A tryptophan marks this site on the PhnB protein from Euzebya. It sits on a helix beside a methionine and a phenylalanine, with strands and glycine-containing loops nearby. Our binder is a 90-residue miniprotein.

Target sequence: MKYMLLLAGGTDQTEAEAAEEMPAWFAYDQAVKDAGVFVAGDALFPVETAKTVAVATGTVTDGPFAETKEVIGGYYVLDVEDEAAAIDWAKKLPPSTTAEVRQVMVFDEG

Starting binder: GKSLEEDIREAILEVAEGLQSGFAGPFGGYRFRRTPQMRRFAERLRRSRSLEEALRVLEEMERELPPEDFRFFLLAVLRMLRVRLEERRR

Computed backbone of the complex, before any changes:
Amino acid sequence: MKYMLLLAGGTDQTEAEAAEEMPAWFAYDQAVKDAGVFVAGDALFPVETAKTVAVATGTVTDGPFAETKEVIGGYYVLDVEDEAAAIDWAKKLPPSTTAEVRQVMVFDEG
Amino acid sequence: GKSLEEDIREAILEVAEGLQSGFAGPFGGYRFRRTPQMRRFAERLRRSRSLEEALRVLEEMERELPPEDFRFFLLAVLRMLRVRLEERRR
Repeated sequence: MKYMLLLAGGTDQTEAEAAEEMPAWFAYDQAVKDAGVFVAGDALFPVETAKTVAVATGTVTDGPFAETKEVIGGYYVLDVEDEAAAIDWAKKLPPSTTAEVRQVMVFDEG
Repeated sequence: GKSLEEDIREAILEVAEGLQSGFAGPFGGYRFRRTPQMRRFAERLRRSRSLEEALRVLEEMERELPPEDFRFFLLAVLRMLRVRLEERRR
């Protein structure tokens, strides 16, 4: 089953604090790949580069959704046995991170 | 075992490759853009055969990269080196 991990947090990190976690991020990325559960994952550009498009009106505004409580900075998609396994992988993320775990709807599966 | 010079060079290479092809985290990764310029520096670092050669590439990176990007690269190298040195002491 595929689960998306939406990665938030760490937006107030200094460069030194971000660099502090970098070895842990490399280790995490290697671990999901070595376990064969990695599907996709990457960092996003800074939230300041985000645009929000209101499709009904065609309005484009700078920044993320106005109601967003957390700034999303990256994501993973993992293929794991169940939700408990996805949560176990999320618990291994570097500690500055808050992850929203949600199952990806996959078409053409029985 | 490996010498200290080898550990330092390998830490530099790991950071360079991680920033180009690996996921370095949602916050550290975006401070260091995956640009053709950085890709060319990473390739030159990968081809280096000694710490001295790698340090010459780093001197060019200091001159050509935005100061914040170069500073972050160096901080990341120091952290990676710490991890490598701690693994030696197990």

The structures here are all computed, and each change in binding is a prediction about the modelled interface, not a measurement. Every variant is built on the best design so far, the incumbent.

## Positions 27 and 34

Problem: The binder's F27 lies against the target's A8 through T11, and its R34 forms a salt bridge with target D42. Can F27Y+R34T out-bind the starting design in the prediction?

Solution: No, it falls short, and no reliable pose emerges. Threonine cannot keep the salt bridge, and tyrosine may crowd the target loop, but either edit could be responsible.

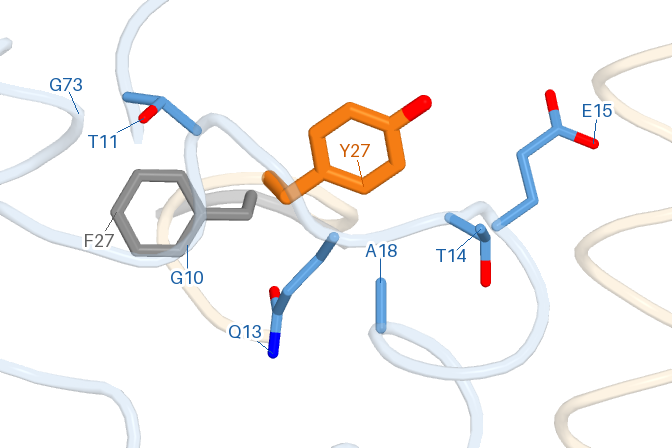
F27Y near target G10, T11 and Q13, with the old side chain gray, the new one orange and target residues blue. Dashes in these pictures mark polar contacts in a single prediction; a bond that most other predictions lack is treated as absent in the text.

## Positions 19, 22 and 24

Problem: The binder's L19 rests on target M22, G22 grazes target D29, and A24 meets target F26. Would you keep L19Q+G22A+A24G or drop it?

Solution: Drop it; predicted binding suffers and the binder's placement is uncertain. Weakening two nonpolar contacts while moving a glycine may unsettle the binding loop.

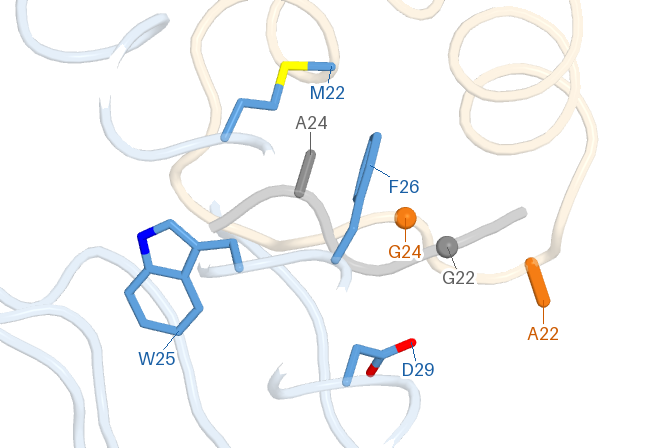
G22A and A24G, laid onto the earlier pose, near target M22, W25, F26 and D29.

## Positions 23, 26 and 83

Problem: The binder's F23 reaches target L7, W25, D29, D42, A43 and Y76. Its P26 touches target L7, W25 and G73, and V83 touches target P23. Is the interaction likely to be reinforced by F23R+P26Y+V83F?

Solution: No, the model suggests it is undermined, and offers no dependable pose. A charge and two bulky rings may be more than these contacts can accommodate.

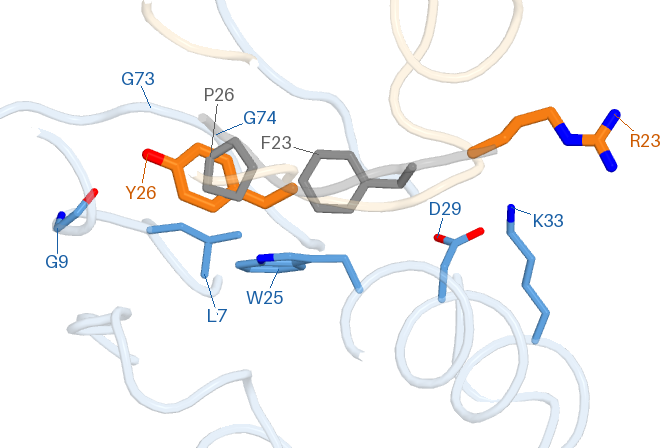
F23R and P26Y near target L7, W25, D29 and G73.

## Position 76

Problem: A76, on the binder's fifth helix, sits against target M22. What consequence does A76T have for binding?

Solution: Predicted binding becomes stronger, and this variant is the new incumbent. T76 holds target M22 and also reaches target F26, so its branched side chain probably fills space that alanine leaves open. The gain comes even though binder L19, A24 and R33 lose contacts.

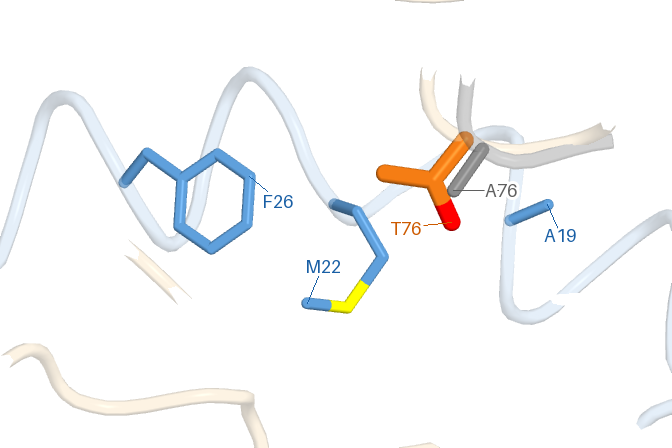
A76T beside target A19, M22 and F26.

## Position 25

Problem: G25, in the binder's loop, only brushes target W25 and A43. Is G25A predicted to out-bind the incumbent?

Solution: No, it ties, so we leave it aside. The new methyl group settles against target W25, apparently too small a gain to matter here.

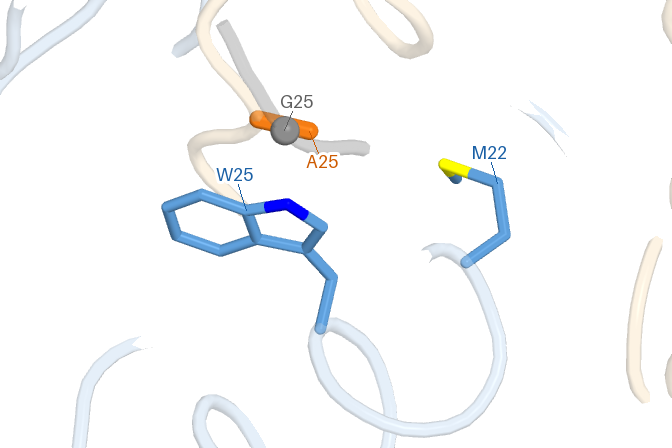
G25A beside target M22 and W25.

## Positions 30, 34 and 79

Problem: The binder's Y30 now has no consistent partner, while R34 pairs with target D42. Its R79 lies along target A19, E20 and P23, forming a salt bridge with E20. Would you keep Y30Q+R34H+R79E?

Solution: Either way; predicted binding doesn't shift, and the incumbent stays. Q30 finds target P46, H34 disengages, and E79 puts a negative charge near target E20. Both salt bridges may be dispensable, unless the new contact masks their loss.

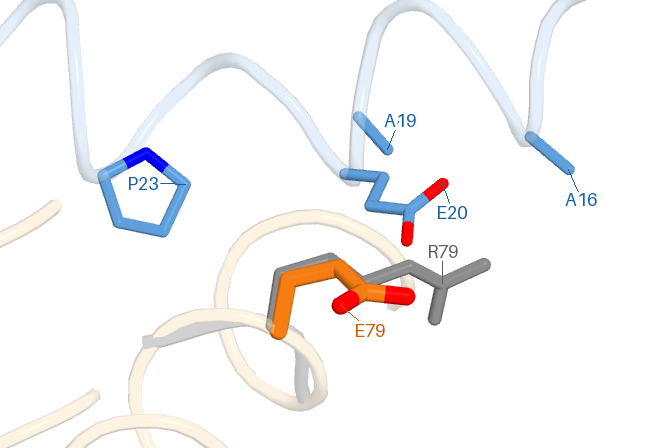
R79E near target A19, E20 and P23.

## Positions 23 and 25

Problem: The binder's F23 now rests on target W25 and D29, while G25 skims target W25 and A43. Is F23V+G25P likely to reinforce the interaction?

Solution: No, it is predicted to undermine it. V23 moves to target F26, and P25 meets target L7, W25, A43, G73 and G74. These new contacts don't explain the decline, though proline here might strain the loop.

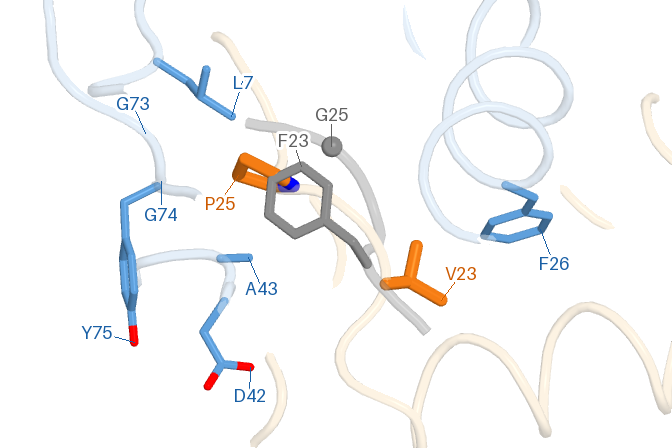
F23V and G25P near target L7, F26, A43, G73 and G74.

## Positions 32, 68 and 72

Problem: The binder's F32 touches target M22, E68 grazes target E15, and F72 covers target E15, A18, A19 and M22. What does F32W+E68R+F72Y do to binding?

Solution: Predicted binding becomes much weaker, with no trustworthy pose. Arginine ought to suit a neighboring glutamate, so the enlarged, more polar rings are the likelier suspects, though no edit is isolated.

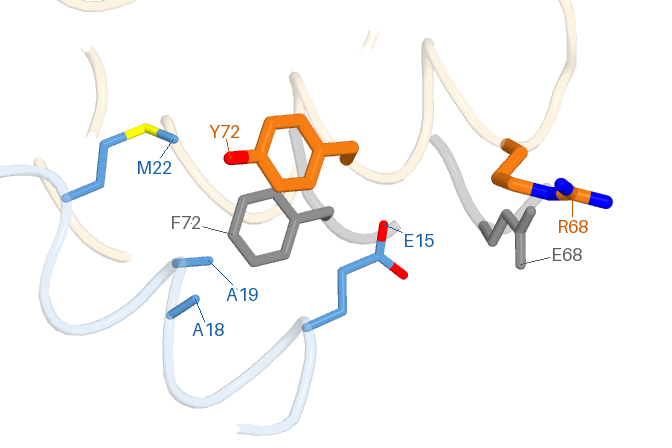
F72Y and E68R near target E15, A18, A19 and M22.

## Positions 27, 30 and 84

Problem: The binder's F27 leans on target A8 and G9, while Y30 and R84 make no lasting contact. Can F27S+Y30A+R84L out-bind the incumbent?

Solution: Yes, in the prediction it can, and all three edits carry forward. S27 hydrogen-bonds to target Q13 and the backbone of target G10. A30 meets target P46, and L84 stays off the interface. Binder P26 gains target L7 and A8, while R31 bonds to target Q13's backbone. Smaller side chains plausibly let the binder sit closer to this loop's polar groups.

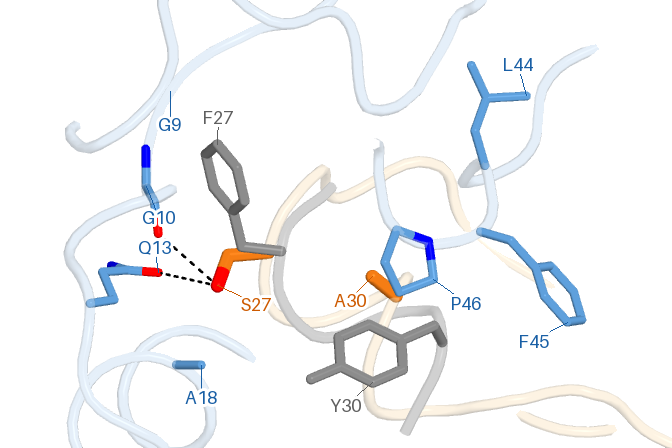
F27S and Y30A near target G10, Q13 and P46.

## Positions 32 and 74

Problem: The binder's F32 touches target M22 and F26, whereas L74 has no regular target partner. Would you keep or drop F32V+L74M?

Solution: Drop it; modelled binding suffers. Neither new residue holds a contact. Binder F23 also shifts from target M22 and F26 toward L7, D42 and A43, losing a backbone hydrogen bond to A43. Valine may be too short to support this region.

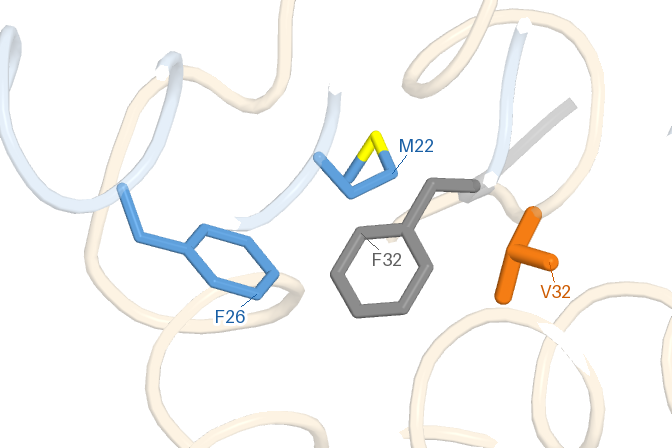
F32V near target M22 and F26.

## Positions 25 and 79

Problem: The binder's G25 lightly touches target W25, A43 and G73. R79 still lies along target A19, E20 and P23, with its salt bridge. Is the interaction likely to be reinforced by G25A+R79A?

Solution: Yes, the model favors it, making this the incumbent. A25 nestles against target W25, and A79 stays on target E20 and P23 without a salt bridge. G25A alone tied earlier, which hints that shortening residue 79 helps, but the surrounding design has changed since.

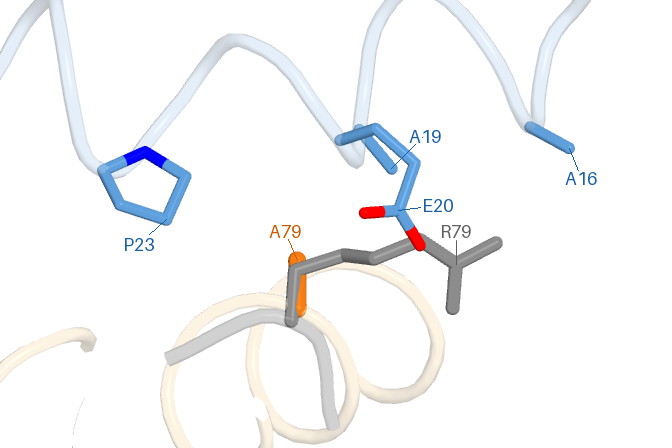
R79A near target A19, E20 and P23.

## Positions 23 and 24

Problem: The binder's F23 now lies on target M22 and F26, with a backbone hydrogen bond to target A43. Its A24 touches target D42 and Y76. How does F23V+A24P affect binding?

Solution: Binding is predicted to become stronger, and both edits stay. V23 meets target W25, F26 and D29, while P24 fits among target L7, W25, D42, G74, Y75 and Y76. Proline probably fills this hollow and stiffens the loop. F23V lost when paired with G25P, so its context seems to matter.

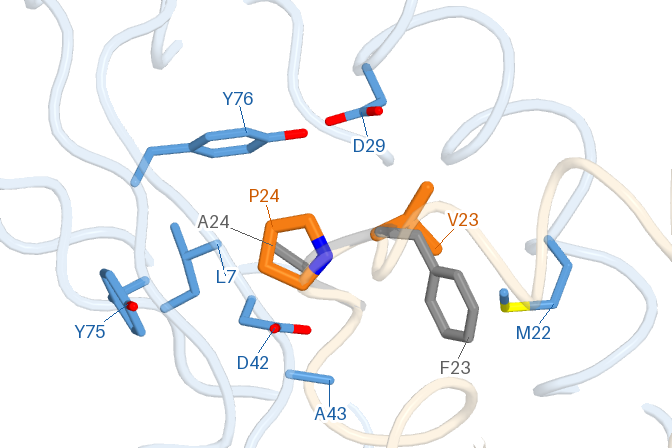
A24P and F23V near target L7, D29, D42, Y75 and Y76.

## Positions 24, 25 and 27

Problem: The binder's P24 occupies that hollow, A25 touches target M22 and W25, and S27 bonds to target G10 and Q13. Can P24A+A25G+S27P out-bind the incumbent?

Solution: No, it is predicted to fall short. A24 retains only target D42 and Y76, G25 makes glancing contact, and P27 rests on target G9 without serine's hydrogen bonds. Looser packing and lost bonds probably share the blame.

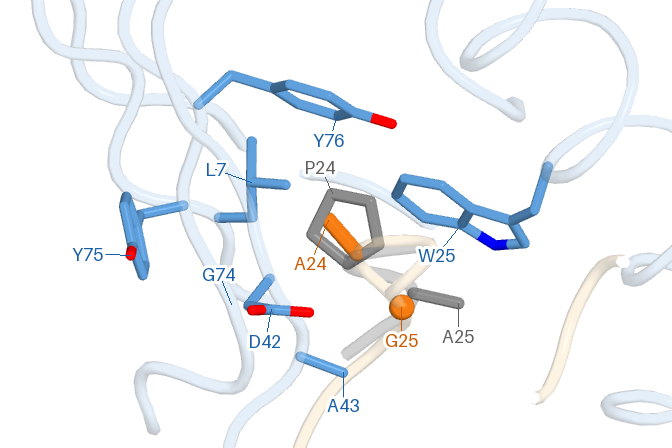
P24A and A25G near target L7, W25, D42 and Y76.

## Position 26 at the strands

Problem: The binder's P26 sits against target L7, A8, W25 and G73. Would you keep P26E?

Solution: Drop it; computed binding suffers. E26 scarcely reaches target G73 and gives up the rest. A flexible, charged side chain seems a poor substitute for a compact ring on this largely nonpolar patch.

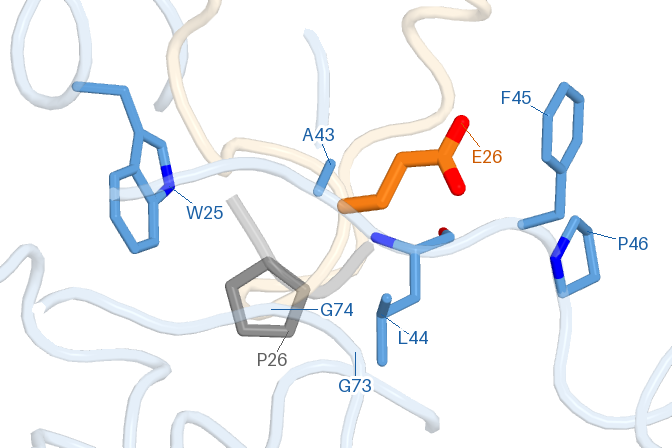
P26E near target W25, G73 and G74.

## Position 72

Problem: The binder's F72 spreads across target A18, A19 and M22. Is F72N likely to reinforce the interaction?

Solution: No, the prediction has it severely undermined. N72 leaves that patch and only skims target E15. Alanines and methionine offer a small amide little, so the nonpolar ring is probably an anchor.

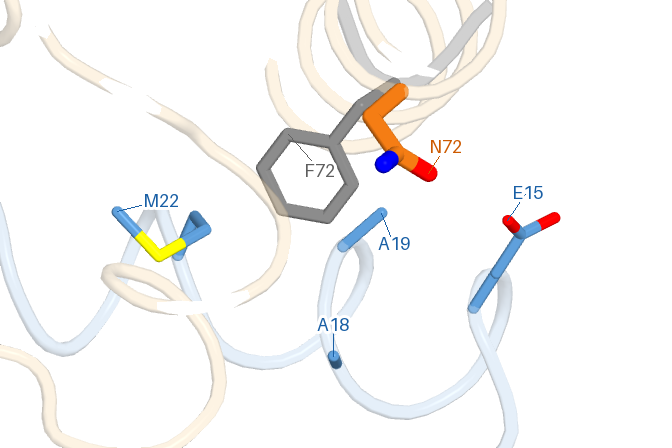
F72N near target E15, A18, A19 and M22.

## Position 26 and ring size

Problem: The incumbent's P26 still touches target L7, A8, W25 and G73. What consequence does P26F have for binding?

Solution: Predicted binding becomes weaker. The phenylalanine keeps those partners and adds target G9 and T97, but binder P24 loses target Y75, and R31 loses target A18 and its bond to target Q13. The larger ring may displace its neighbors. Since glutamate also loses here, proline's compact, rigid shape probably matters.

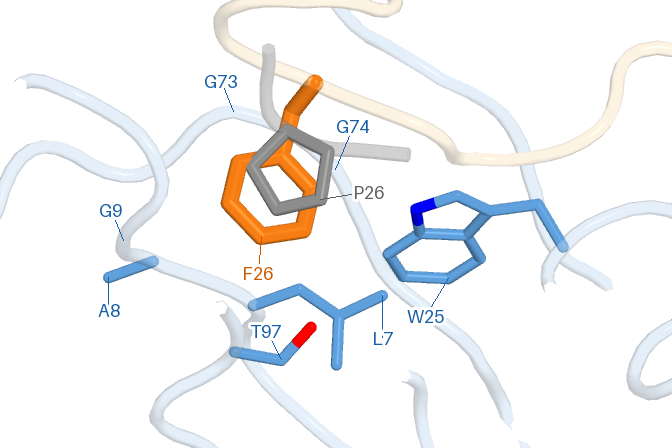
P26F near target L7, A8, G9, W25, G73 and T97.

## What this target wants

The best design is F23V+A24P+G25A+F27S+Y30A+A76T+R79A+R84L. It has a confidently modelled interface and is predicted to bind far better than the start.

Final binder: GKSLEEDIREAILEVAEGLQSGVPAPSGGARFRRTPQMRRFAERLRRSRSLEEALRVLEEMERELPPEDFRFFLLTVLAMLRVLLEERRR

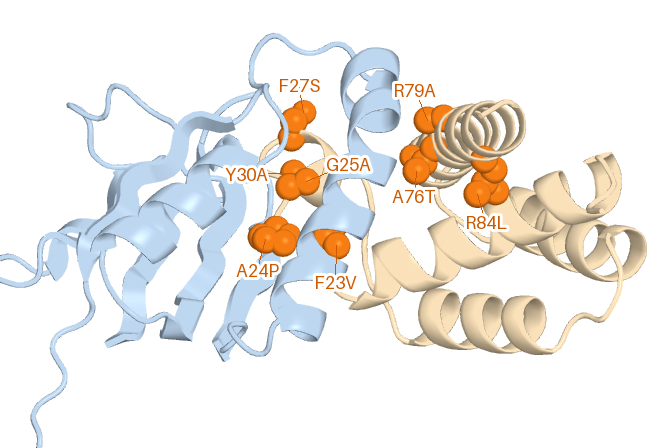
The final complex, with the target pale blue, the binder pale orange and side chains that differ from the start as orange spheres.

The predictions favor a compact, nonpolar binder loop, V23, P24, A25 and P26, wrapped around target W25 and reaching the strands. Next to it, they favor a small hydrogen-bonding residue at binder 27 for target G10 and Q13, with alanine at binder 30. Of these, only P26 is shown to matter by single edits.

Along the target's helix, the predictions favor phenylalanine at binder 72 over target A18, A19 and M22, and threonine at binder 76 against target M22 and F26. Alanine suffices at binder 79. Binder R34, R71 and R82 form salt bridges with target D42, E15 and E20 respectively, though their individual value is untested.

The modelled results argue against charge or bulk at binder 26 and a small polar residue at 72. More tentatively, they discourage replacing binder F32 or putting proline at 25 or 27. On this surface, a snug fit appears to count for more than extra contacts.